Substitutions in a minibinder against an Enterococcus DUF1642 domain-containing protein

The target was a DUF1642 domain-containing protein from Enterococcus.

Target sequence: MDLKKDQIDKKWMCSLKEDIWKACDYFDTKEEAIKAGLESAHRFNCNPDTEYLDDEMGSTPDEVVTEFLVGQINASAVPFCVDTLIENVQESAYDEGGEWADTYLDDVTKEDREELENLVFDWFIRNDYLPRWYTISSVEIIQSLNEF

Starting binder sequence: SPSLLELREEILKAAQAVIAKGRRILEEAGYEVREVIVALRRDDDEDDDDDEERYIIYILFEVEKGDDVDFFMEKVDFYIDQ

The predicted pose of the binder on its target:
């Protein structure tokens, strides 16, 4: 299921595996994700032949669930820094002109930086070049203490 | 450091009063408590204080009222010295 990035940014999800985050249930808070994960794991452990965890945990295991992970979704942004772009131009100018180029672009204002930055981001948006992936942060392990 | 088994028993003892209180409250509200799940989270904050480790104990009550199954969760802070 493909959700818009801004709809799931900063939401929480569960997983059985640290490197695979394919669940499609998202929660507004860490505590809601933990509760839902515990409910889902319990429901599965009670009826493993009939229950699935693909939506809740990204996979369905062949053994009881004694632990799972929660993590926070971070929508990826275009990795662009306008200050770095300006610095690269200044560096190239210095390579060509030496001390004659020492002050080139030192007078770029904050407003002009913002304008350039917006133009670049608008180009990415308009041409459909925004990142389509997300990353997971603040990963925590939830371990059941019940014996099975 | 204590083993996970030793930690399990201490955590269950620390949670026992909360479990008993939660069961009583839910039963007075008309729920039947079907099962109690106890889970642990290690609080991995970036405050590198070596004197204590903080754990969060989650106590999930599976309850039934009529035909409905529902869940209620409580949490308890638990600290141990390292």
């Amino acid at each position: 299921m493909d959700l818009k990035k801004d709809q799931i940014d900063k939401k929480w999800m569960c997983s059985l595996k640290e490197d695979i985050w394919k669940a499609c249930d998202y929660f507004d808070t860490k505590e809601e994700a933990i509760k839902a994960g515990l409910e889902s794991a319990h429901r599965f452990n009670c009826n493993p032949d009939t229950e699935y965890l693909d939506d809740e945990m990204g996979s369905t295991p062949d053994e009881v669930v004694t632990e799972f992970l929660v993590g926070q979704i971070n929508a990826s942004a275009v990795p662009f820094c306008v200050d770095t772009l300006i610095e690269n131009v200044q560096e190239s100018a210095y390579d060509e002109g030496g001390e004659w180029a020492d002050t080139y672009l030192d007078d770029v204002t904050k407003e002009d930086r913002e304008e350039l930055e917006n133009l670049v981001f608008d180009w990415f948006i308009r041409n459909d070049y925004l990142p389509r992936w997300y990353t997971i942060s603040s990963v925590e392990i939830i371990q059941s203490l019940n014996e099975f | 450091s204590p083993s996970l088994l030793e930690l399990r028993e201490e955590i269950l003892k620390a949670a026992q009063a909360v479990i008993a209180k939660g069961r009583r409250i839910l039963e007075e509200a008309g729920y039947e408590v079907r099962e109690v799940i106890v889970a642990l989270r290690r609080d991995d904050d970036e405050d590198d204080d070596d004197d204590e480790e903080r754990y969060i104990i989650y106590i999930l009550f599976e309850v039934e009222k009529g035909d409905d199954v529902d869940f209620f969760m409580e949490k308890v802070d638990f600290y141990i010295d390292q």

All structures and effects on binding described here were computationally predicted, and none was measured.

The first round introduced Y58F into the starting binder, the initial template, and predicted affinity decreased. On the binder's second strand, Tyr58 had hydrogen-bonded to target Glu31 and packed against Glu31 and Ile34. Phenylalanine kept only the Ile34 contact, suggesting that the hydroxyl helped engage the acidic residue.

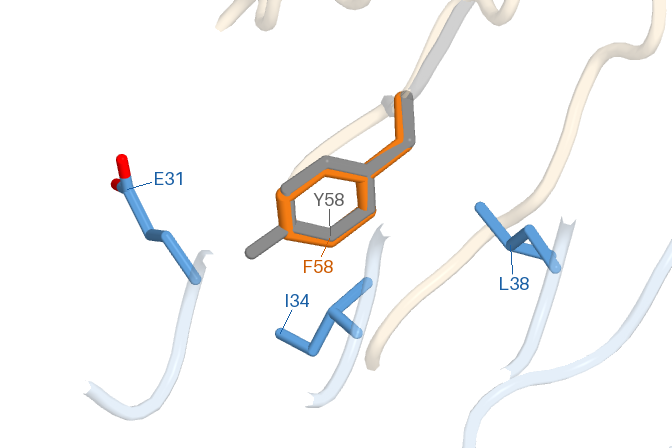
Y58F is shown with target Glu31, Ile34 and Leu38, with the old side chain gray, the new one orange and target residues blue. Throughout, dashed lines are the polar contacts of just the one model drawn; the text goes by what most predictions agree on, which may be fewer bonds.

In round 2, A39L greatly weakened predicted binding. Ala39, on the binder's first strand, had rested against target Leu38, whereas the variant could not be placed reliably on the target. The larger leucine probably did not fit where a methyl group had sufficed.

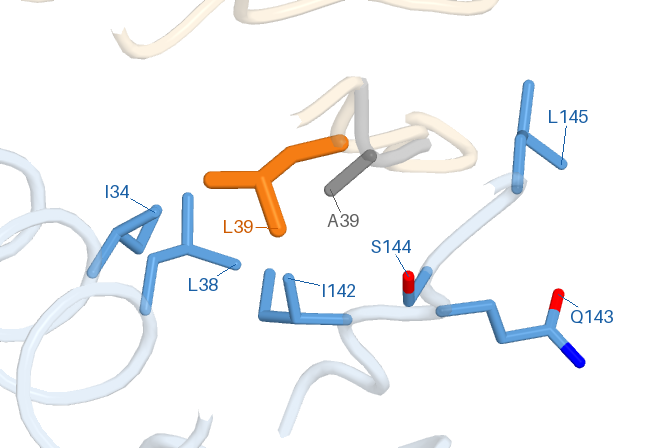
A39L is overlaid on the template's pose with target Ile34, Leu38 and Ile142 to Leu145.

Round 3 combined R41K, L60Y, E62R and K75R, which pushed predicted binding sharply downward. In the template, Arg41 and Lys75 formed salt bridges with target Glu140 and Glu31, respectively, Leu60 lay against the target helix, and Glu62 hydrogen-bonded to target His42. No dependable complex emerged, and the loss could not be assigned to any one substitution.

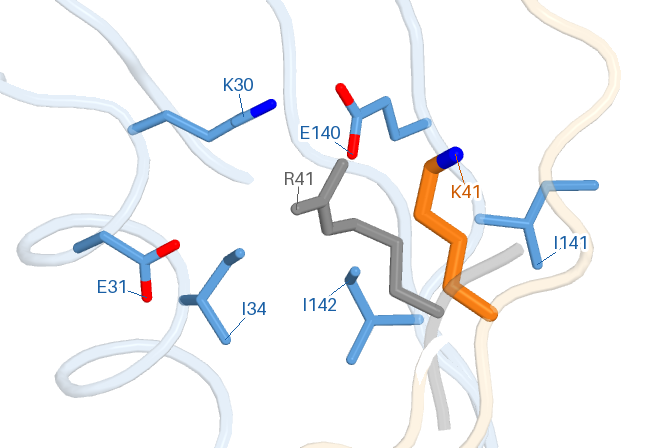
R41K is shown with target Lys30, Glu31, Ile34 and Glu140 to Ile142.

The F71L variant of round 4 had much lower predicted affinity. On the binder's third strand, Phe71 had packed against target Glu39 and His42 while its backbone hydrogen-bonded to target Lys35. With leucine the binding arrangement became uncertain, perhaps because a branched aliphatic group could not replace the flat ring along the helix.

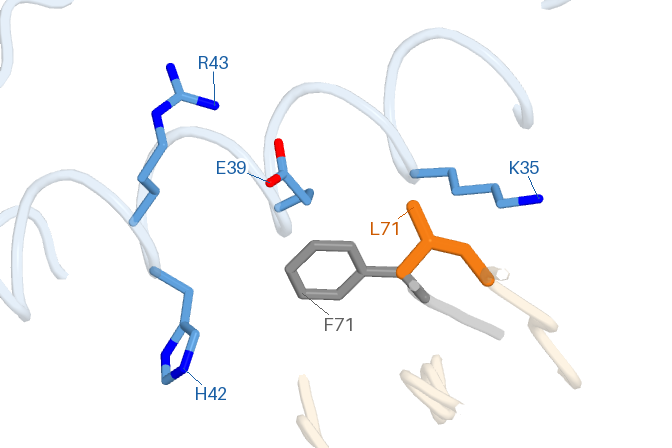
F71L is shown with target Lys35, Glu39, His42 and Arg43.

In round 5, E35R, I37V, L40I and F71V together weakened predicted binding severely. Binder Glu35, Ile37 and Phe71 had all contacted target His42, and Leu40 had paired its backbone with target Gln143. The variant had no well-defined placement. Removing the ring at position 71 was a plausible contributor, given round 4, but its effect was not isolated.

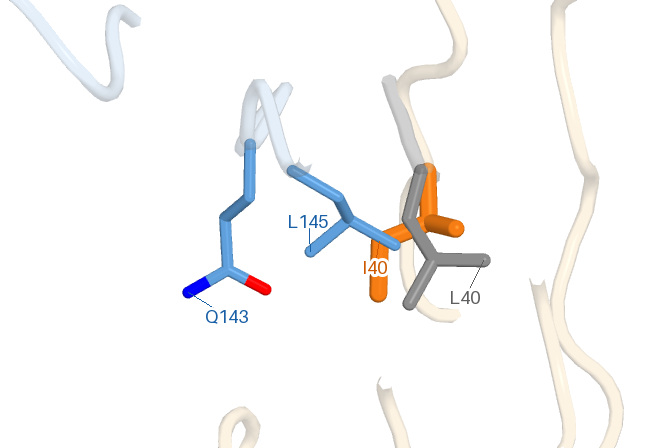
L40I is shown with target Gln143 and Leu145.

E62Q, in round 6, moved predicted binding downward. Glutamine preserved this second-strand residue's hydrogen bond to target His42, and binder Met73 gained contact with target Ile34, so the contacts did not explain the decline. A charged carboxylate may have been a better partner for histidine than a neutral amide.

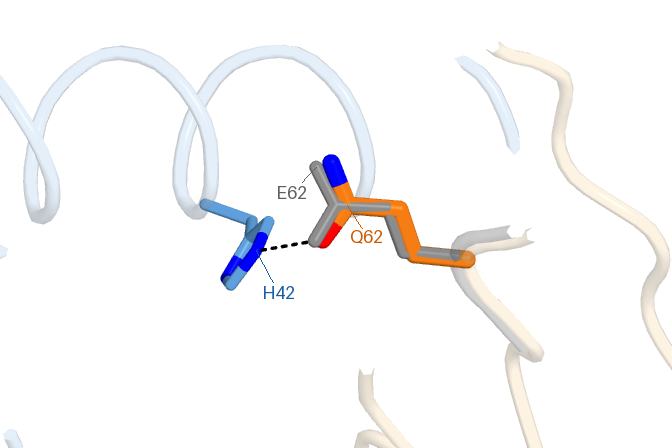
E62Q is shown with target His42.

With R8H in round 7, predicted affinity decreased. From the binder's first helix, Arg8 had packed on target Leu145, hydrogen-bonded to its backbone and formed a salt bridge with Glu147. Histidine retained both Leu145 interactions and added contact with target Phe148, but lost the salt bridge. The acidic end of the target apparently favored a long, positively charged side chain.

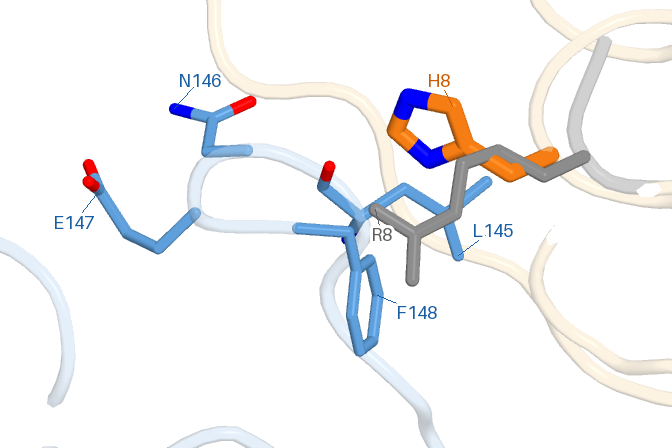
R8H is shown with target Leu145, Asn146, Glu147 and Phe148.

The effect of F71P in round 8 was to weaken predicted binding markedly. Proline kept the backbone hydrogen bond to target Lys35 and packed against Lys35 and Glu39, but did not reach His42. Although binder Met73 gained contact with target Ile34, Tyr58 lost its interactions with target Glu31, and Glu62 its hydrogen bond to His42. Proline suits strands poorly and may have shifted the sheet against the helix.

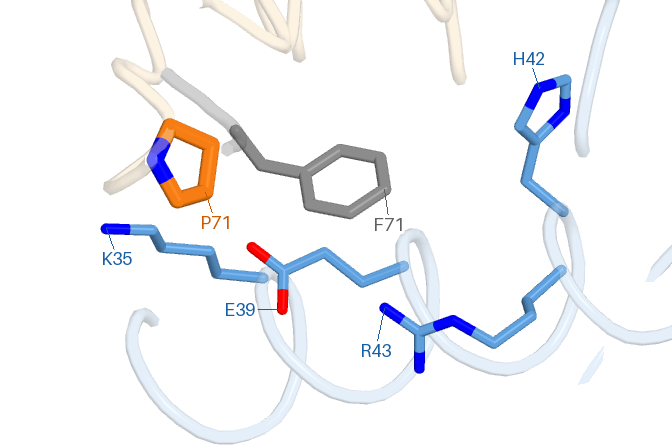
F71P is shown with target Lys35, Glu39, His42 and Arg43.

Round 9 tested I37Y, which drove predicted binding far downward. Ile37, on the binder's first strand, had packed against target His42 and Asn146. The tyrosine variant yielded no trustworthy complex, suggesting that a large ring crowded the space between the target's helix and its terminal segment.

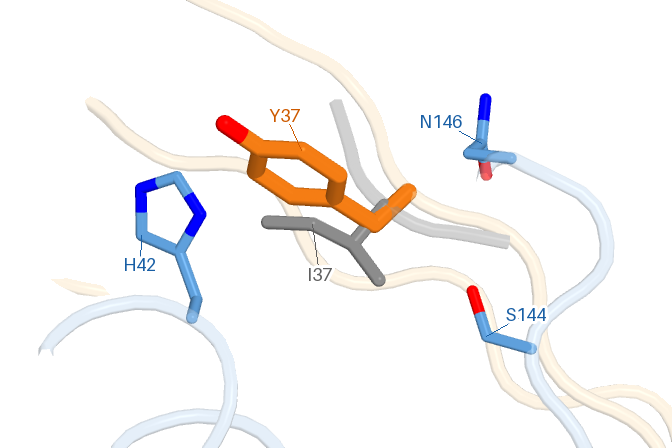
I37Y is shown with target His42, Ser144 and Asn146.

In round 10, the L40M variant's predicted affinity increased. Leu40, also on the first strand, had engaged the target only through backbone hydrogen bonding with Gln143. Methionine kept that pairing and added packing against Gln143 and Leu145, probably because its longer, flexible side chain could lie along the target. This variant became the template.

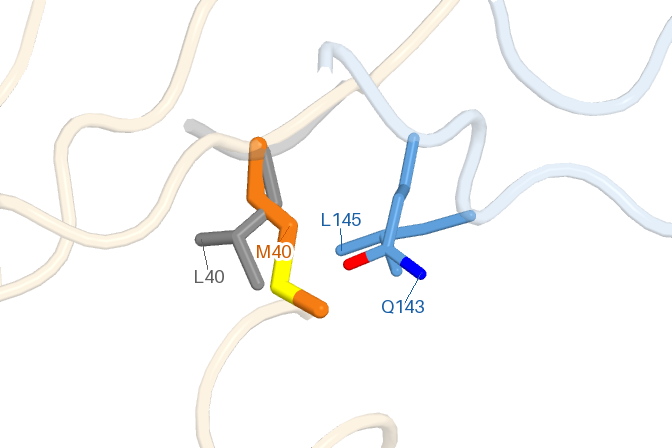
L40M is shown with target Gln143 and Leu145.

R54E, in round 11, weakened predicted binding. Neither arginine nor glutamate at this second-strand position contacted the target consistently, and the only change was added packing of binder Val38 against target Asn146. The contacts thus gave no explanation, although extra negative charge may have been unfavorable near an acidic target.

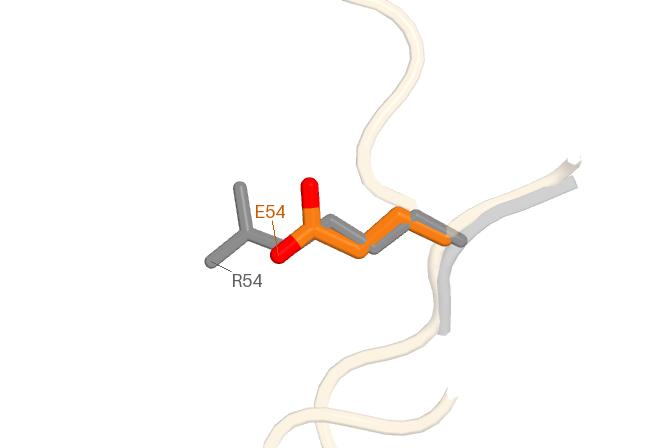
R54E is shown with no target residue close enough to be drawn.

Round 12 introduced I11T, which shifted predicted binding downward. Both residues packed against target Leu145 from the binder's first helix, but with threonine, binder Met40 lost its packing against target Gln143. A polar hydroxyl may have suited the nonpolar cluster around Leu145 poorly.

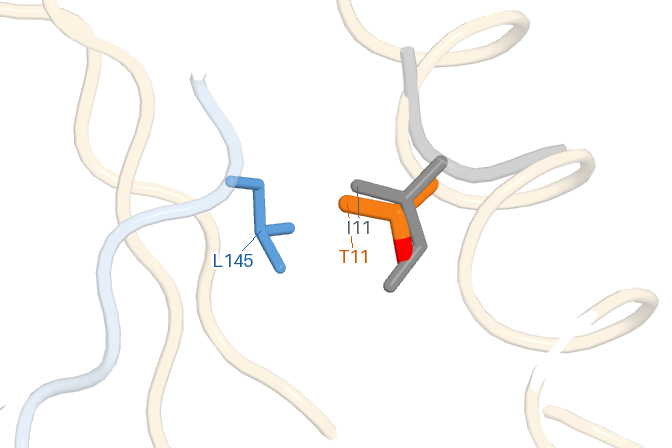
I11T is shown with target Leu145.

The round 13 variant carried I11V, E35D, I37V and R41M, and its predicted affinity increased. The shortened side chains kept their partners, Val11 against target Leu145 and Asp35 and Val37 against target His42, while binder Phe71 lost its His42 contact. Met41 still packed against target Glu140 and Ile142, giving up arginine's salt bridge with Glu140 but also removing a positive charge close to target Lys30. Relief of that repulsion may have helped, although no substitution could be credited individually. All four joined L40M in the new template.

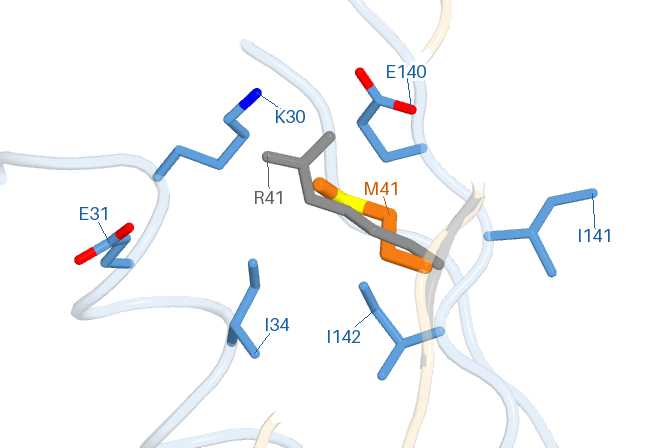
R41M is shown with target Lys30, Glu31, Ile34 and Glu140 to Ile142.

In round 14, I56T left predicted binding essentially as it was. Neither residue at this second-strand position made lasting contact with the target, which probably explained why a polar replacement was tolerated. The template kept Ile56.

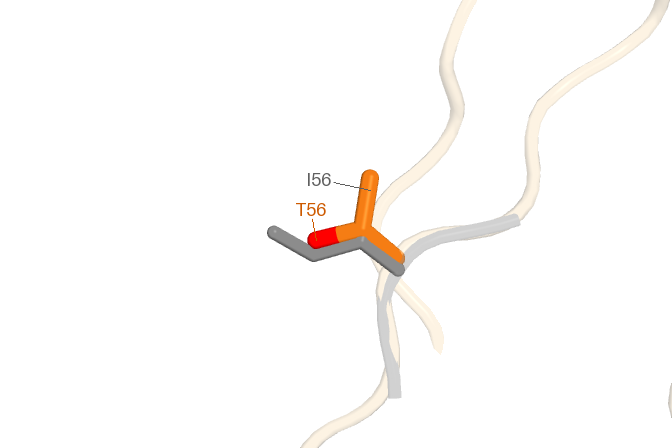
I56T is shown with no target residue close enough to be drawn.

Round 15 combined V36S, Y58V, L60S and M73E, which sent predicted binding steeply downward. Binder Val36 had hydrogen-bonded through its backbone to target Asn146. Against the target helix, Tyr58 had covered Ile34, Leu60 had covered Lys35, Leu38 and Glu39, and Met73 had met Lys35. The variant's position could not be established, plausibly because smaller or polar residues stripped away much of this nonpolar surface, though their separate effects were unknown.

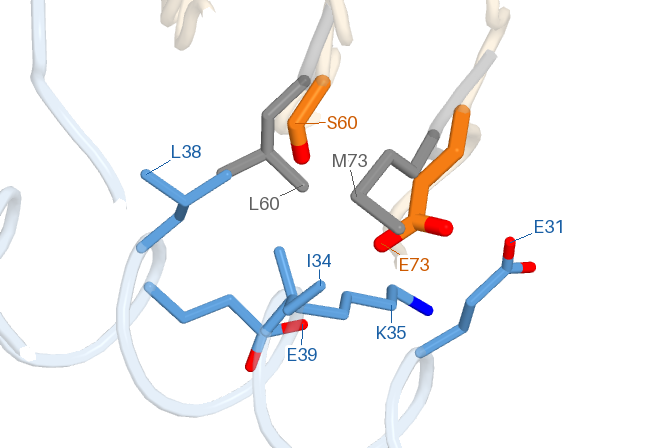
M73E and L60S are overlaid on the template's pose with target Glu31, Ile34, Lys35, Leu38 and Glu39.

With D44K in round 16, predicted affinity was roughly maintained. This binder loop position had no persistent target contact with either charge. Binder Leu12 and Val38 gained packing against target Leu145, while Arg8 lost its hydrogen bond to that residue's backbone and Met40 its packing against target Gln143. These changes may have offset one another, and the template was kept.

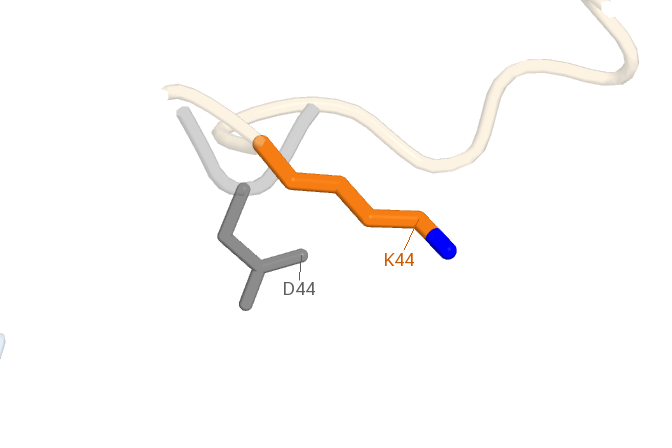
D44K is shown with no target residue close enough to be drawn.

In round 17, A39H, M41Y, L60R and F71Y greatly weakened predicted binding. Binder Ala39 and Leu60 had both met target Leu38, Met41 had lain against Glu140 and Ile142, and Phe71 against Glu39. No convincing complex was obtained. Crowding at position 39 would agree with round 2, and Arg60 would bring positive charge near target Lys35, but neither cause was isolated.

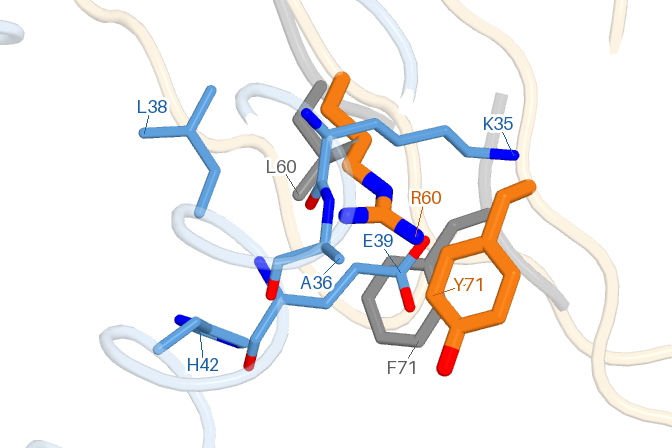
F71Y and L60R are overlaid on the template's pose with target Lys35, Ala36, Leu38, Glu39 and His42.

Round 18 introduced V37Y, M41N, L60R and K75H, which pushed predicted binding strongly downward. The substitutions altered the residues facing target His42, Ile142 and Leu38, and removed the lysine that formed a salt bridge with target Glu31. The binding arrangement was again unresolved. Tyrosine at position 37 had been damaging alone in round 9, although the other changes could also have contributed.

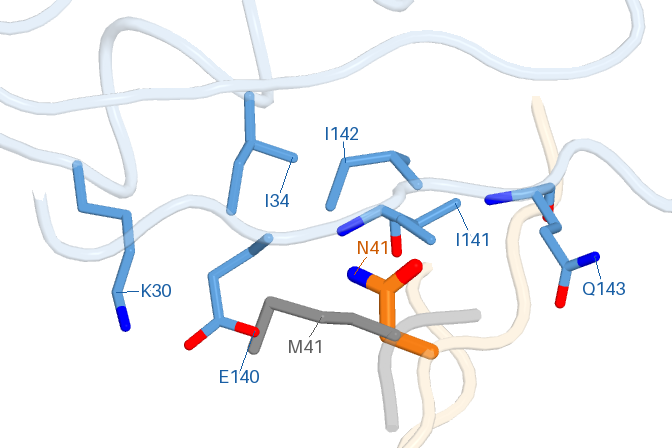
M41N is overlaid on the template's pose with target Lys30, Ile34 and Glu140 to Gln143.

The best design overall was the round 13 variant, carrying I11V, E35D, I37V, L40M and R41M. Its interface was modelled with confidence, and it was predicted to bind far better than the starting design.

Final binder sequence: SPSLLELREEVLKAAQAVIAKGRRILEEAGYEVRDVVVAMMRDDDEDDDDDEERYIIYILFEVEKGDDVDFFMEKVDFYIDQ

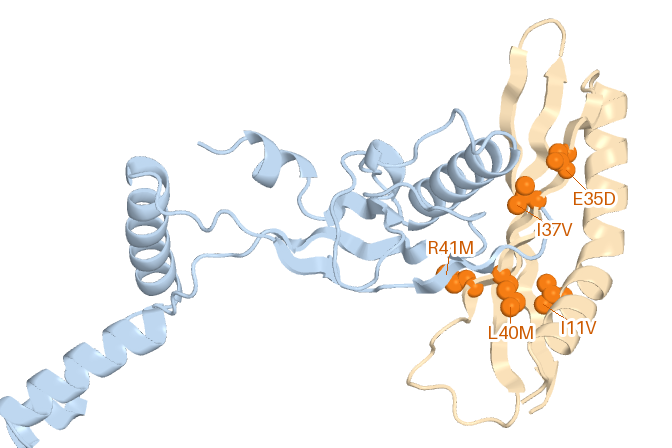
The final complex is shown with the target pale blue, the binder pale orange and side chains differing from the start as orange spheres.

Overall, the predictions favored a binder whose first strand paired with the target's terminal segment, through backbone hydrogen bonds from positions 36, 38 and 40 to target Asn146, Leu145 and Gln143. Around Leu145, they favored methionine at binder position 40, a nonpolar residue at 11 and arginine at 8 to reach target Glu147. Neutral methionine at 41 appeared to suit the surface near target Lys30 and Ile142, although it was tested only in combination.

Against the target helix, the preferred binder residues were alanine at 39 opposite Leu38, tyrosine at 58 over Ile34 and phenylalanine at 71 over Glu39. Target His42 was best met by a compact aliphatic residue at 37 and acidic residues at 35 and 62. Leu60, Met73 and Lys75 completed this face of the binder, but were never varied alone. The predictions disfavored bulky residues at 37 or 39, replacement of Phe71 or Tyr58, threonine at 11, loss of charge at 8 or 62, and glutamate at 54.